# A nanobody against a DUF2218 domain-containing protein

Let's begin with the surface our nanobody covers. The target, a DUF2218 domain-containing protein, presents a helical face where valines sit among charged side chains, bordered by phenylalanines and loops.

Here is the target: MTDMANRQQSHAAIATSNASRYLQQLCKHFAHKVEASFDERVGIVRFSIGDCRLLAEDAVLRLALDAPDAEKLVQLRDVVESHLVRFAFRETLSINWLPGGGGAGTLRSP

And here is the starting nanobody, our first lead: QVQLVESGGGLVQAGGSLRLSCAASGFTISRYIMGWYRQAPGKQRELVAAILMSGSKYYADFVKGRFTISRGNAKNTVYLQMNSLSVEDTAVYYCATLRYDPETLGVYGYWGQGTQVTVSS

Backbone model:
Amino acid sequence: MTDMANRQQSHAAIATSNASRYLQQLCKHFAHKVEASFDERVGIVRFSIGDCRLLAEDAVLRLALDAPDAEKLVQLRDVVESHLVRFAFRETLSINWLPGGGGAGTLRSP
Amino acid sequence: QVQLVESGGGLVQAGGSLRLSCAASGFTISRYIMGWYRQAPGKQRELVAAILMSGSKYYADFVKGRFTISRGNAKNTVYLQMNSLSVEDTAVYYCATLRYDPETLGVYGYWGQGTQVTVSS
Repeated sequence: MTDMANRQQSHAAIATSNASRYLQQLCKHFAHKVEASFDERVGIVRFSIGDCRLLAEDAVLRLALDAPDAEKLVQLRDVVESHLVRFAFRETLSINWLPGGGGAGTLRSP
Repeated sequence: QVQLVESGGGLVQAGGSLRLSCAASGFTISRYIMGWYRQAPGKQRELVAAILMSGSKYYADFVKGRFTISRGNAKNTVYLQMNSLSVEDTAVYYCATLRYDPETLGVYGYWGQGTQVTVSS
């Protein structure tokens, strides 16, 4: 059987008053290496292993990941988590990933 | 020299349990994503579970709460506790690193030789 190489999705909502700052830090950090587009509220970073979409609300940073397979999704989660934790050196972020098709919180590009 | 050595496989009756171990040498496991894969005869290798550097864990949907990945940093060893085994879990199980380097955009990994798990009805 061909592997059902369906795209894999995860999303998270992170409580923080610094959502816009972390969104911009992440997007800016990777912009010289990969395709990234962002403003103070919305961002996308297109890694070779998948896409990371970000939405900054007043007290929440929302993340949506989309990857070609489970292995790449795990790698993508790790990249995003490790960088956000590093940027948030003065607070502890609680990041709980949920499976992709889980709800109305899915981010969309314009 | 990087080496991953799996152990703990074997023959078990359906409903039984096994604990797989993956002893790593040549690197520190907590600095990498570590994963368990499996491959049944005639099928493609598939990711079973992973533990990220942060300690967060991933499980494939077919695991259905039956398996637990963990790591013992003192022994530089990754574990897969497998409970409620069924015939469909019969496969060679592999330990691997799952590394993506965001600075070079490269994917790197090391693989063990595998350990056979056979579940009889």

Numbering is sequential along each chain. The binder's CDR1 and CDR2 loops lie around target Val74 and Asp78, while CDR3 reaches toward target Phe30, Lys33 and Ser48. All structures and binding effects here are computed, and only experiments could confirm them.

## Trial 1: p.Ile33Arg, p.Ala50Leu, p.Tyr58Leu

These replacements rank far worse than the start. All three original residues, in CDR1 and CDR2, touch target Val74. The variant has no reliable pose, but arginine and the enlarged residue 50 may crowd that valine.

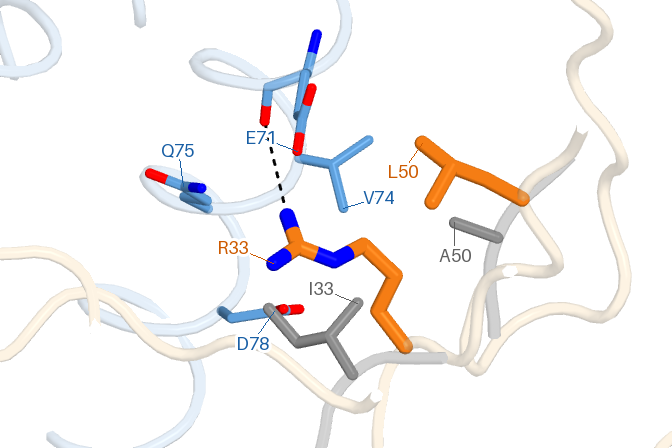
Here are p.Ile33Arg and p.Ala50Leu, old side chains gray and new orange, with target residues including Val74 in blue. The close-ups each come from a single predicted structure, whose polar contacts are dashed; the text counts only contacts that most of the models share.

## Trial 2: p.Leu98Tyr, p.Arg99Leu, p.Tyr100Leu

Computed binding drops sharply. In the current lead's CDR3, Leu98 touches target Glu71, Arg99 grazes Gln75, and Tyr100 hydrogen-bonds to Ser48 while contacting Ile49, Gln75 and Val79. New contacts are uncertain, though leucine lacks tyrosine's ring and hydroxyl.

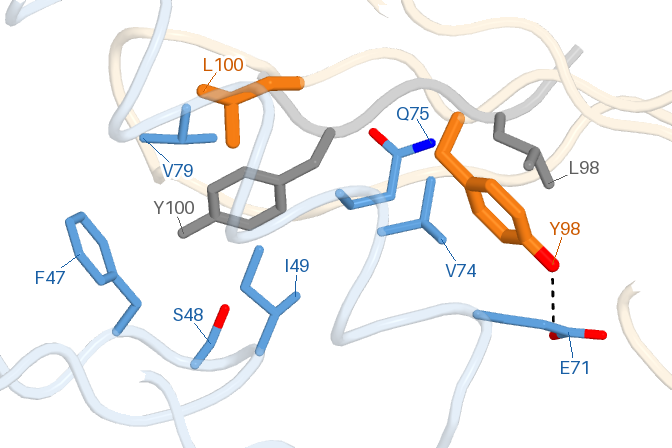
We see p.Tyr100Leu and p.Leu98Tyr with target Ser48 and Glu71.

## Trial 3: p.Ile33Asn, p.Met53Arg, p.Lys57Thr

This set ranks worse. Binder Ile33 rests against target Val74, Gln75 and Asp78, whereas the two CDR2 residues only brush the surface. Asparagine may sacrifice nonpolar packing, but the variant's placement is unresolved.

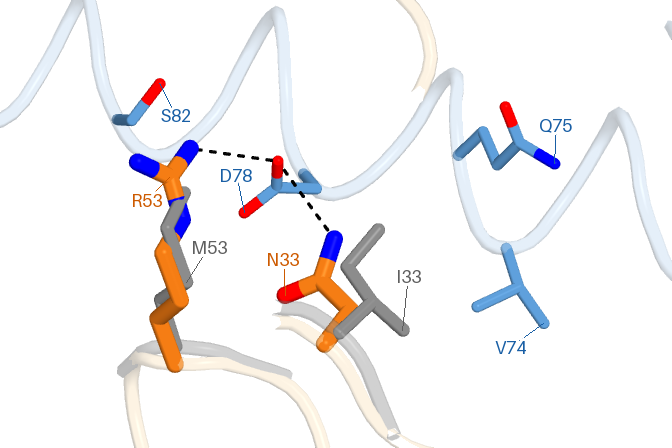
Target Val74 and Asp78 accompany p.Ile33Asn and p.Met53Arg.

## Trial 4: p.Leu52Asp, p.Tyr58Met

This CDR2 pair is predicted to impair binding severely. Binder Leu52 lies against target Val74, Arg77 and Asp78, and Tyr58 covers Ala70 and Val74. Without a dependable pose, we can only suspect lost packing and repulsion between aspartates.

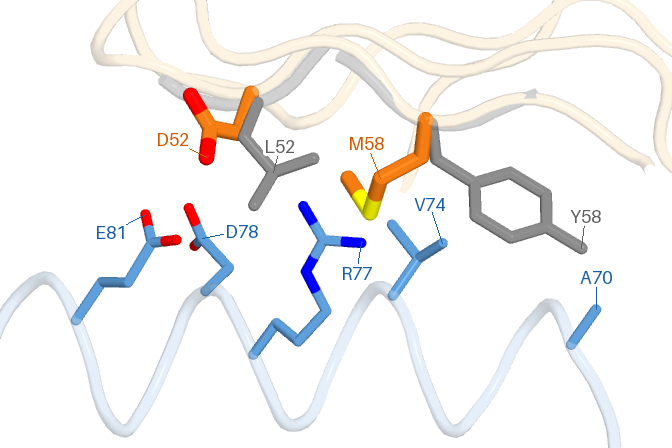
Overlaid on the lead's pose, p.Tyr58Met and p.Leu52Asp appear with target Val74 and Asp78.

## Trial 5: p.Leu52Tyr, p.Met53Asn

The variant ranks far worse. Both original CDR2 residues border target Asp78. A tyrosine ring may be too bulky for leucine's place, although the new contacts are unknown.

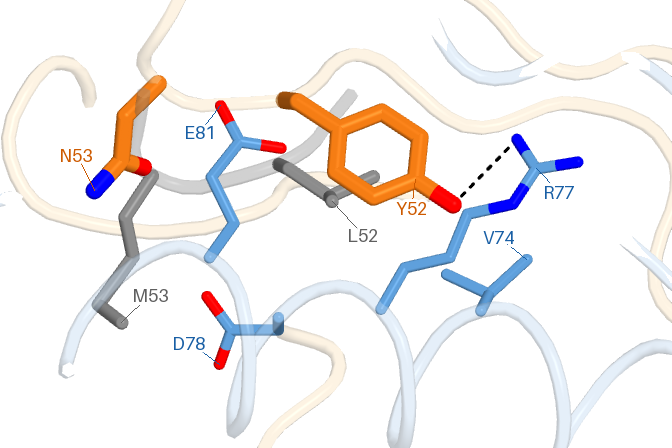
Here are p.Leu52Tyr and p.Met53Asn with target Arg77 and Asp78.

## Trial 6: p.Ile33Asn, p.Glu103Ala

Computed binding falls steeply. No trustworthy pose emerges, but alanine cannot keep the salt bridge from CDR3's Glu103 to target Lys33. That loss may compound weaker packing at binder position 33.

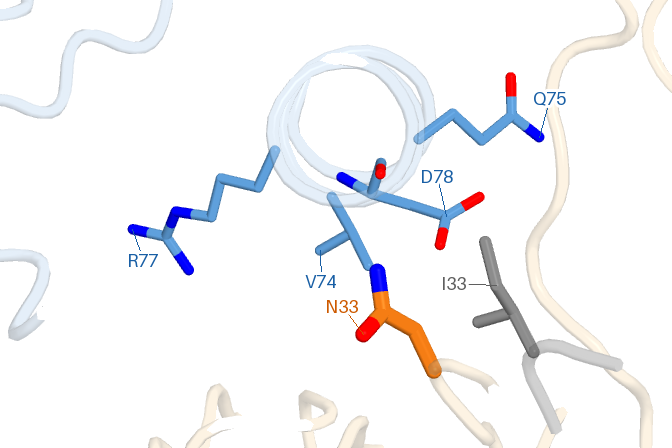
This is p.Ile33Asn with target Val74, Gln75 and Asp78.

## Trial 7: p.Leu98Trp, p.Tyr100Asp, p.Glu103Ser

Together these rank far worse. CDR3 gives up its ring against target Ile49 and Val79 and its charge beside Lys33, while adding bulk near Glu71. Any of these could matter, and the resulting arrangement is unclear.

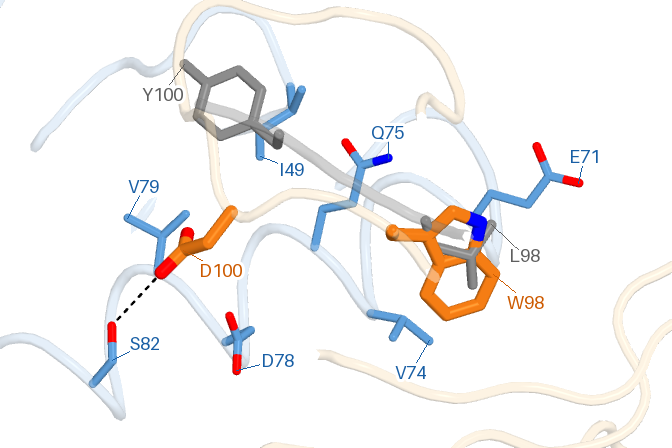
Target Ile49, Glu71 and Val79 accompany p.Tyr100Asp and p.Leu98Trp.

## Trial 8: p.Ile33Arg, p.Tyr100Phe

The prediction is greatly impaired binding. Phenylalanine lacks the hydroxyl for bonding to target Ser48, and arginine may fit poorly beside Val74. No credible pose is available to check either idea.

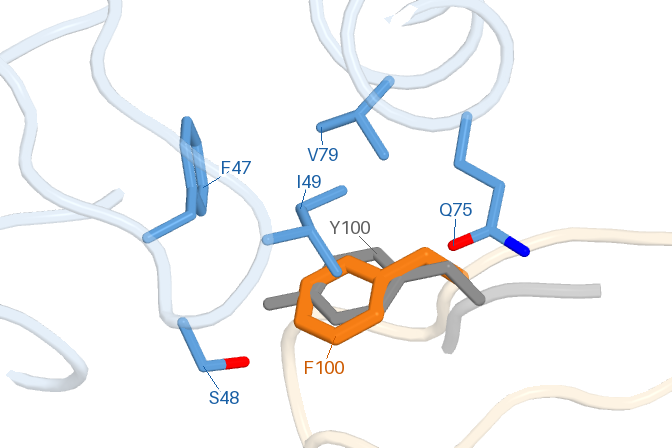
We see p.Tyr100Phe with target Ser48 and Ile49.

## Trial 9: p.Ser54Asn, p.Tyr100Leu, p.Pro102Trp

Here computed binding goes far down. In the current lead, Ser54 hydrogen-bonds to target Glu81, and Pro102 nestles against Phe30, Val79 and His83. The variant cannot be placed reliably; tryptophan's bulk or the loss of binder Tyr100 could be responsible.

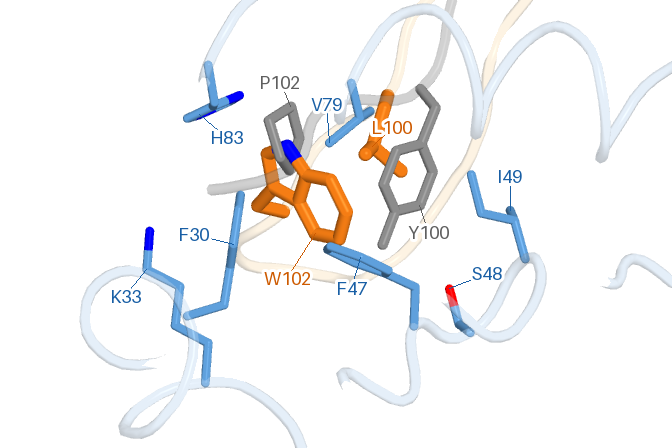
Overlaid on the lead's pose, p.Tyr100Leu and p.Pro102Trp appear with target Phe30 and Val79.

## Trial 10: p.Leu52Glu, p.Tyr58Leu

This pair ranks worse. Both original residues cover target Val74. Their successors' contacts are uncertain, but a negative charge plausibly sits badly near target Asp78 and Glu81.

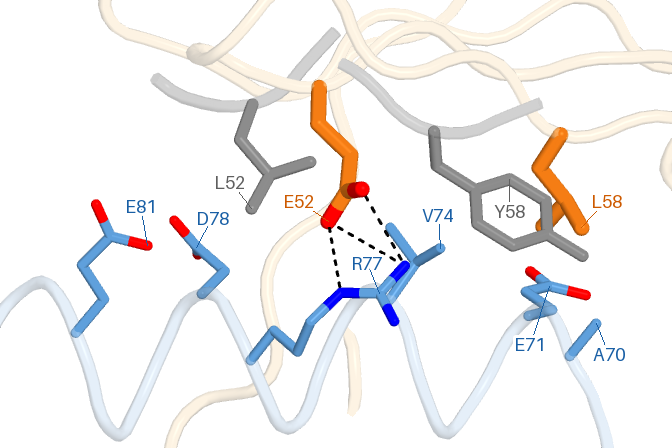
Here are p.Leu52Glu and p.Tyr58Leu with target Val74 and Asp78.

## Trial 11: p.Met53Thr, p.Pro102Ile, p.Leu105Ile

This set ranks far better and becomes the current lead. Where Met53 only brushed target Asp78, Thr53 hydrogen-bonds to it through backbone and side chain. Binder Ile102 keeps target Phe30 and trades Val79 and His83 for Lys33, Val34 and Phe47, a largely nonpolar patch that should suit isoleucine.

Meanwhile, binder residue 105 leaves target Val34 to graze Ser48, and binder Ser56 gains a hydrogen bond to Arg77. We cannot credit any one replacement.

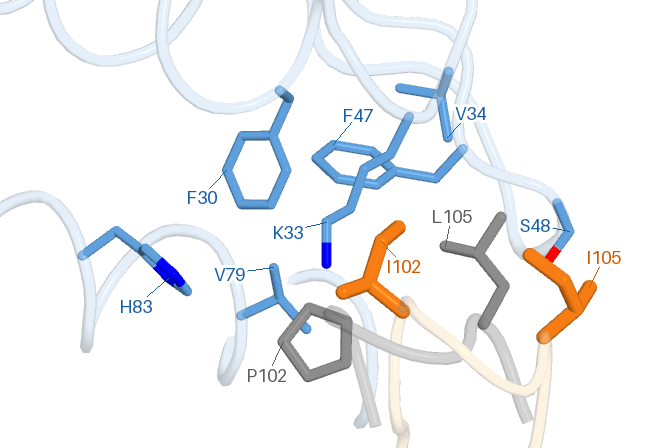
Target Phe30, Val34 and Phe47 accompany p.Pro102Ile and p.Leu105Ile.

## Trial 12: p.Ile33Val, p.Thr53Met, p.Tyr58Gln

Against the new lead, computed binding drops sharply. Two residues touching target Val74 change, and methionine removes the hydroxyl that bonds to Asp78. With the pose unresolved, the cause stays open.

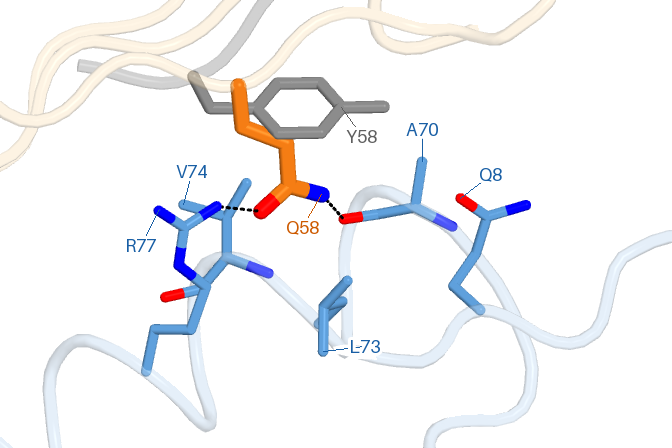
This is p.Tyr58Gln with target Ala70, Val74 and Arg77.

## Trial 13: p.Ala50Ser, p.Arg99Gly, p.Tyr100Leu

These are predicted to impair binding heavily. Serine adds polarity beside target Val74, glycine may loosen CDR3, and leucine forfeits the side-chain bond to Ser48. Lacking a firm pose, these explanations remain inferences.

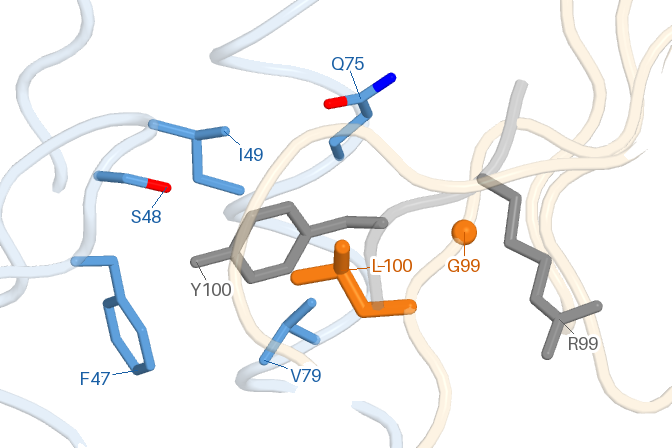
We see p.Tyr100Leu and p.Arg99Gly with target Ser48 and Gln75.

## Trial 14: p.Ile33Val, p.Tyr58Gln, p.Ile105Gly

Computed binding goes up, and all three carry forward. Binder Val33 retains only target Asp78. Gln58 exchanges packing against target Ala70 and Val74 for contact and a hydrogen bond with Arg77, while Gly105 bonds to Ser48 through its backbone.

Binder Leu98 and Tyr100 gain backbone bonds to target Gln75, and Tyr100 reaches Phe47, though Leu52 loses Val74 and Ser56 loses Arg77. Trial 12 shares two of these replacements, so the difference presumably lies with Thr53, Gly105 or both.

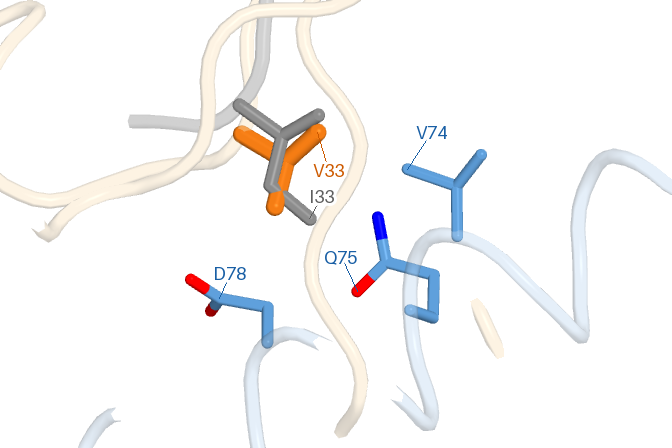
Here is p.Ile33Val with target Val74, Gln75 and Asp78.

## Trial 15: p.Val33Thr, p.Gly106Glu

The pair ranks far worse than the current lead. Thr33 swaps valine's packing against target Asp78 for a hydrogen bond. In CDR3, Gly106 skims target Ser48, whereas glutamate finds no stable partner. These contacts hardly explain so large a drop; perhaps the loop needs glycine's flexibility.

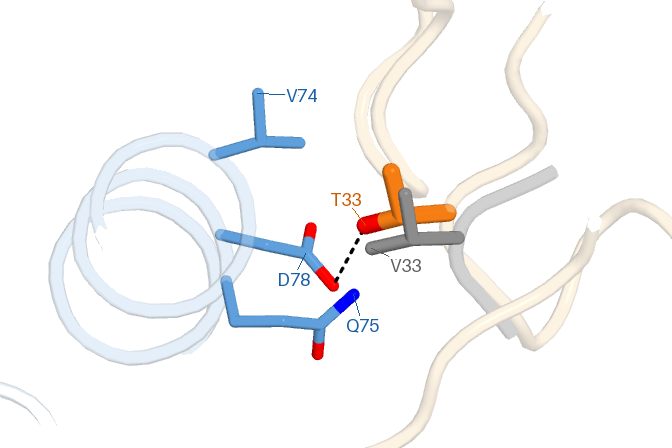
Target Val74, Gln75 and Asp78 accompany p.Val33Thr.

## Trial 16: p.Thr53Ala, p.Lys57Thr

These replacements are predicted to improve binding greatly, and both are kept. Binder residue 53 gives up target Asp78 for a backbone bond to Glu81. Residue 57, previously without a steady partner, makes one to target Arg77.

Binder Ser54 adds a backbone bond to target Glu81, Gln58 bonds to Ala70's backbone, and Tyr37 packs against Glu71. Binder Ser56 loses Glu81, and Leu98 loses Glu71. Smaller side chains may let CDR2 settle against the helix.

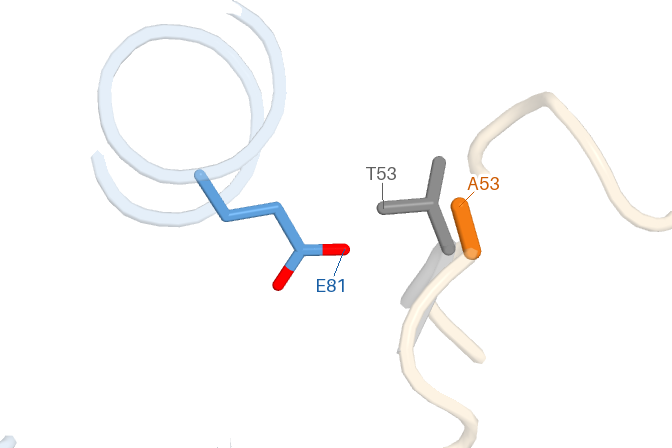
With the old binder overlaid on the new pose, p.Thr53Ala appears beside target Glu81.

## Trial 17: p.Arg99Ser, p.Tyr100Phe

Computed binding falls a long way. The current lead's Arg99 forms a salt bridge with target Asp78; serine merely grazes Gln75. Phe100 still touches target Ile49, Gln75 and Val79 but loses Phe47 and the hydrogen bonds to Ser48 and Gln75. Although neighboring contacts also shift, these lost polar links are a likely cause.

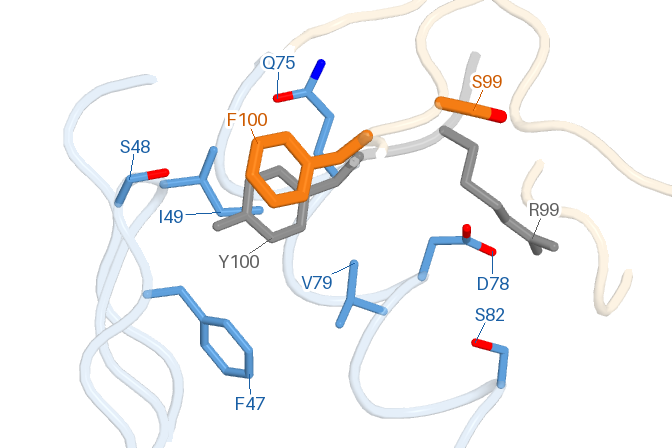
We see p.Tyr100Phe and p.Arg99Ser with target Ser48 and Asp78.

## Trial 18: p.Val33Thr, p.Tyr100Phe

This variant ranks worse. Thr33 keeps its packing against target Asp78 and adds a hydrogen bond, but Phe100 sheds the same contacts as before, and binder Leu98 loses its bond to Gln75. Tyrosine's hydroxyl probably matters, though no trial isolates it.

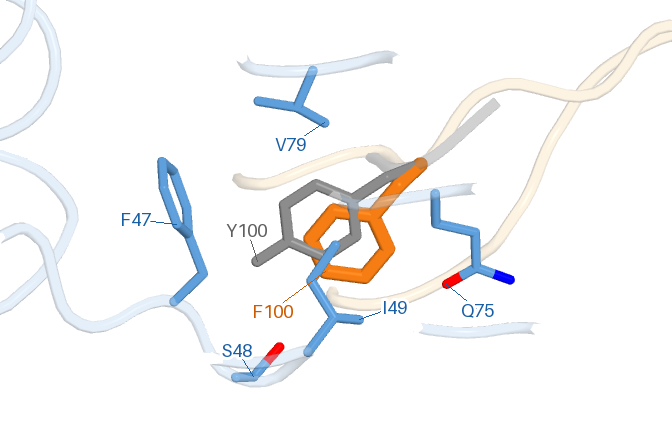
Here is p.Tyr100Phe with target Phe47, Ser48 and Gln75.

## What this target wants

The best design of the series comes from trial 16 and ranks far better than the start. It carries p.Ile33Val, p.Met53Ala, p.Lys57Thr, p.Tyr58Gln, p.Pro102Ile and p.Leu105Gly, and its interface is modelled with confidence.

Here is its sequence: QVQLVESGGGLVQAGGSLRLSCAASGFTISRYVMGWYRQAPGKQRELVAAILASGSTQYADFVKGRFTISRGNAKNTVYLQMNSLSVEDTAVYYCATLRYDIETGGVYGYWGQGTQVTVSS

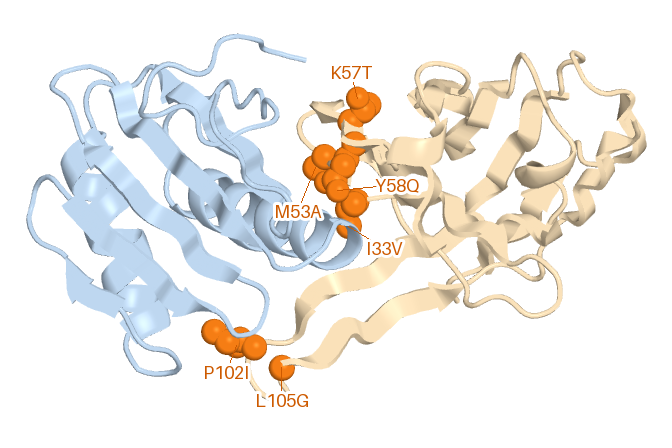
The whole complex shows the target in pale blue, the binder in pale orange, and side chains changed from the start as orange spheres.

So what should you take away? In CDR3, the predictions favor tyrosine at 100, packing against target Phe47, Ile49 and Val79 while bonding to Ser48. They also favor a branched nonpolar residue at 102 for the patch around target Phe30, glycines at 105 and 106, and Arg99 and Glu103 to pair with target Asp78 and Lys33.

Along the helix, they favor modest nonpolar side chains at binder positions 33, 50 and 52, small residues at 53, 54 and 57 whose backbones reach target Glu81 and Arg77, and a hydrogen-bonding glutamine at 58. Framework Tyr37 and Leu47 cover target Glu71.

They disfavor arginine or polar residues at binder position 33, acids or a bulky ring at 52, and every tested departure from Tyr100. Because the replacements always come in groups, treat each preference as an inference.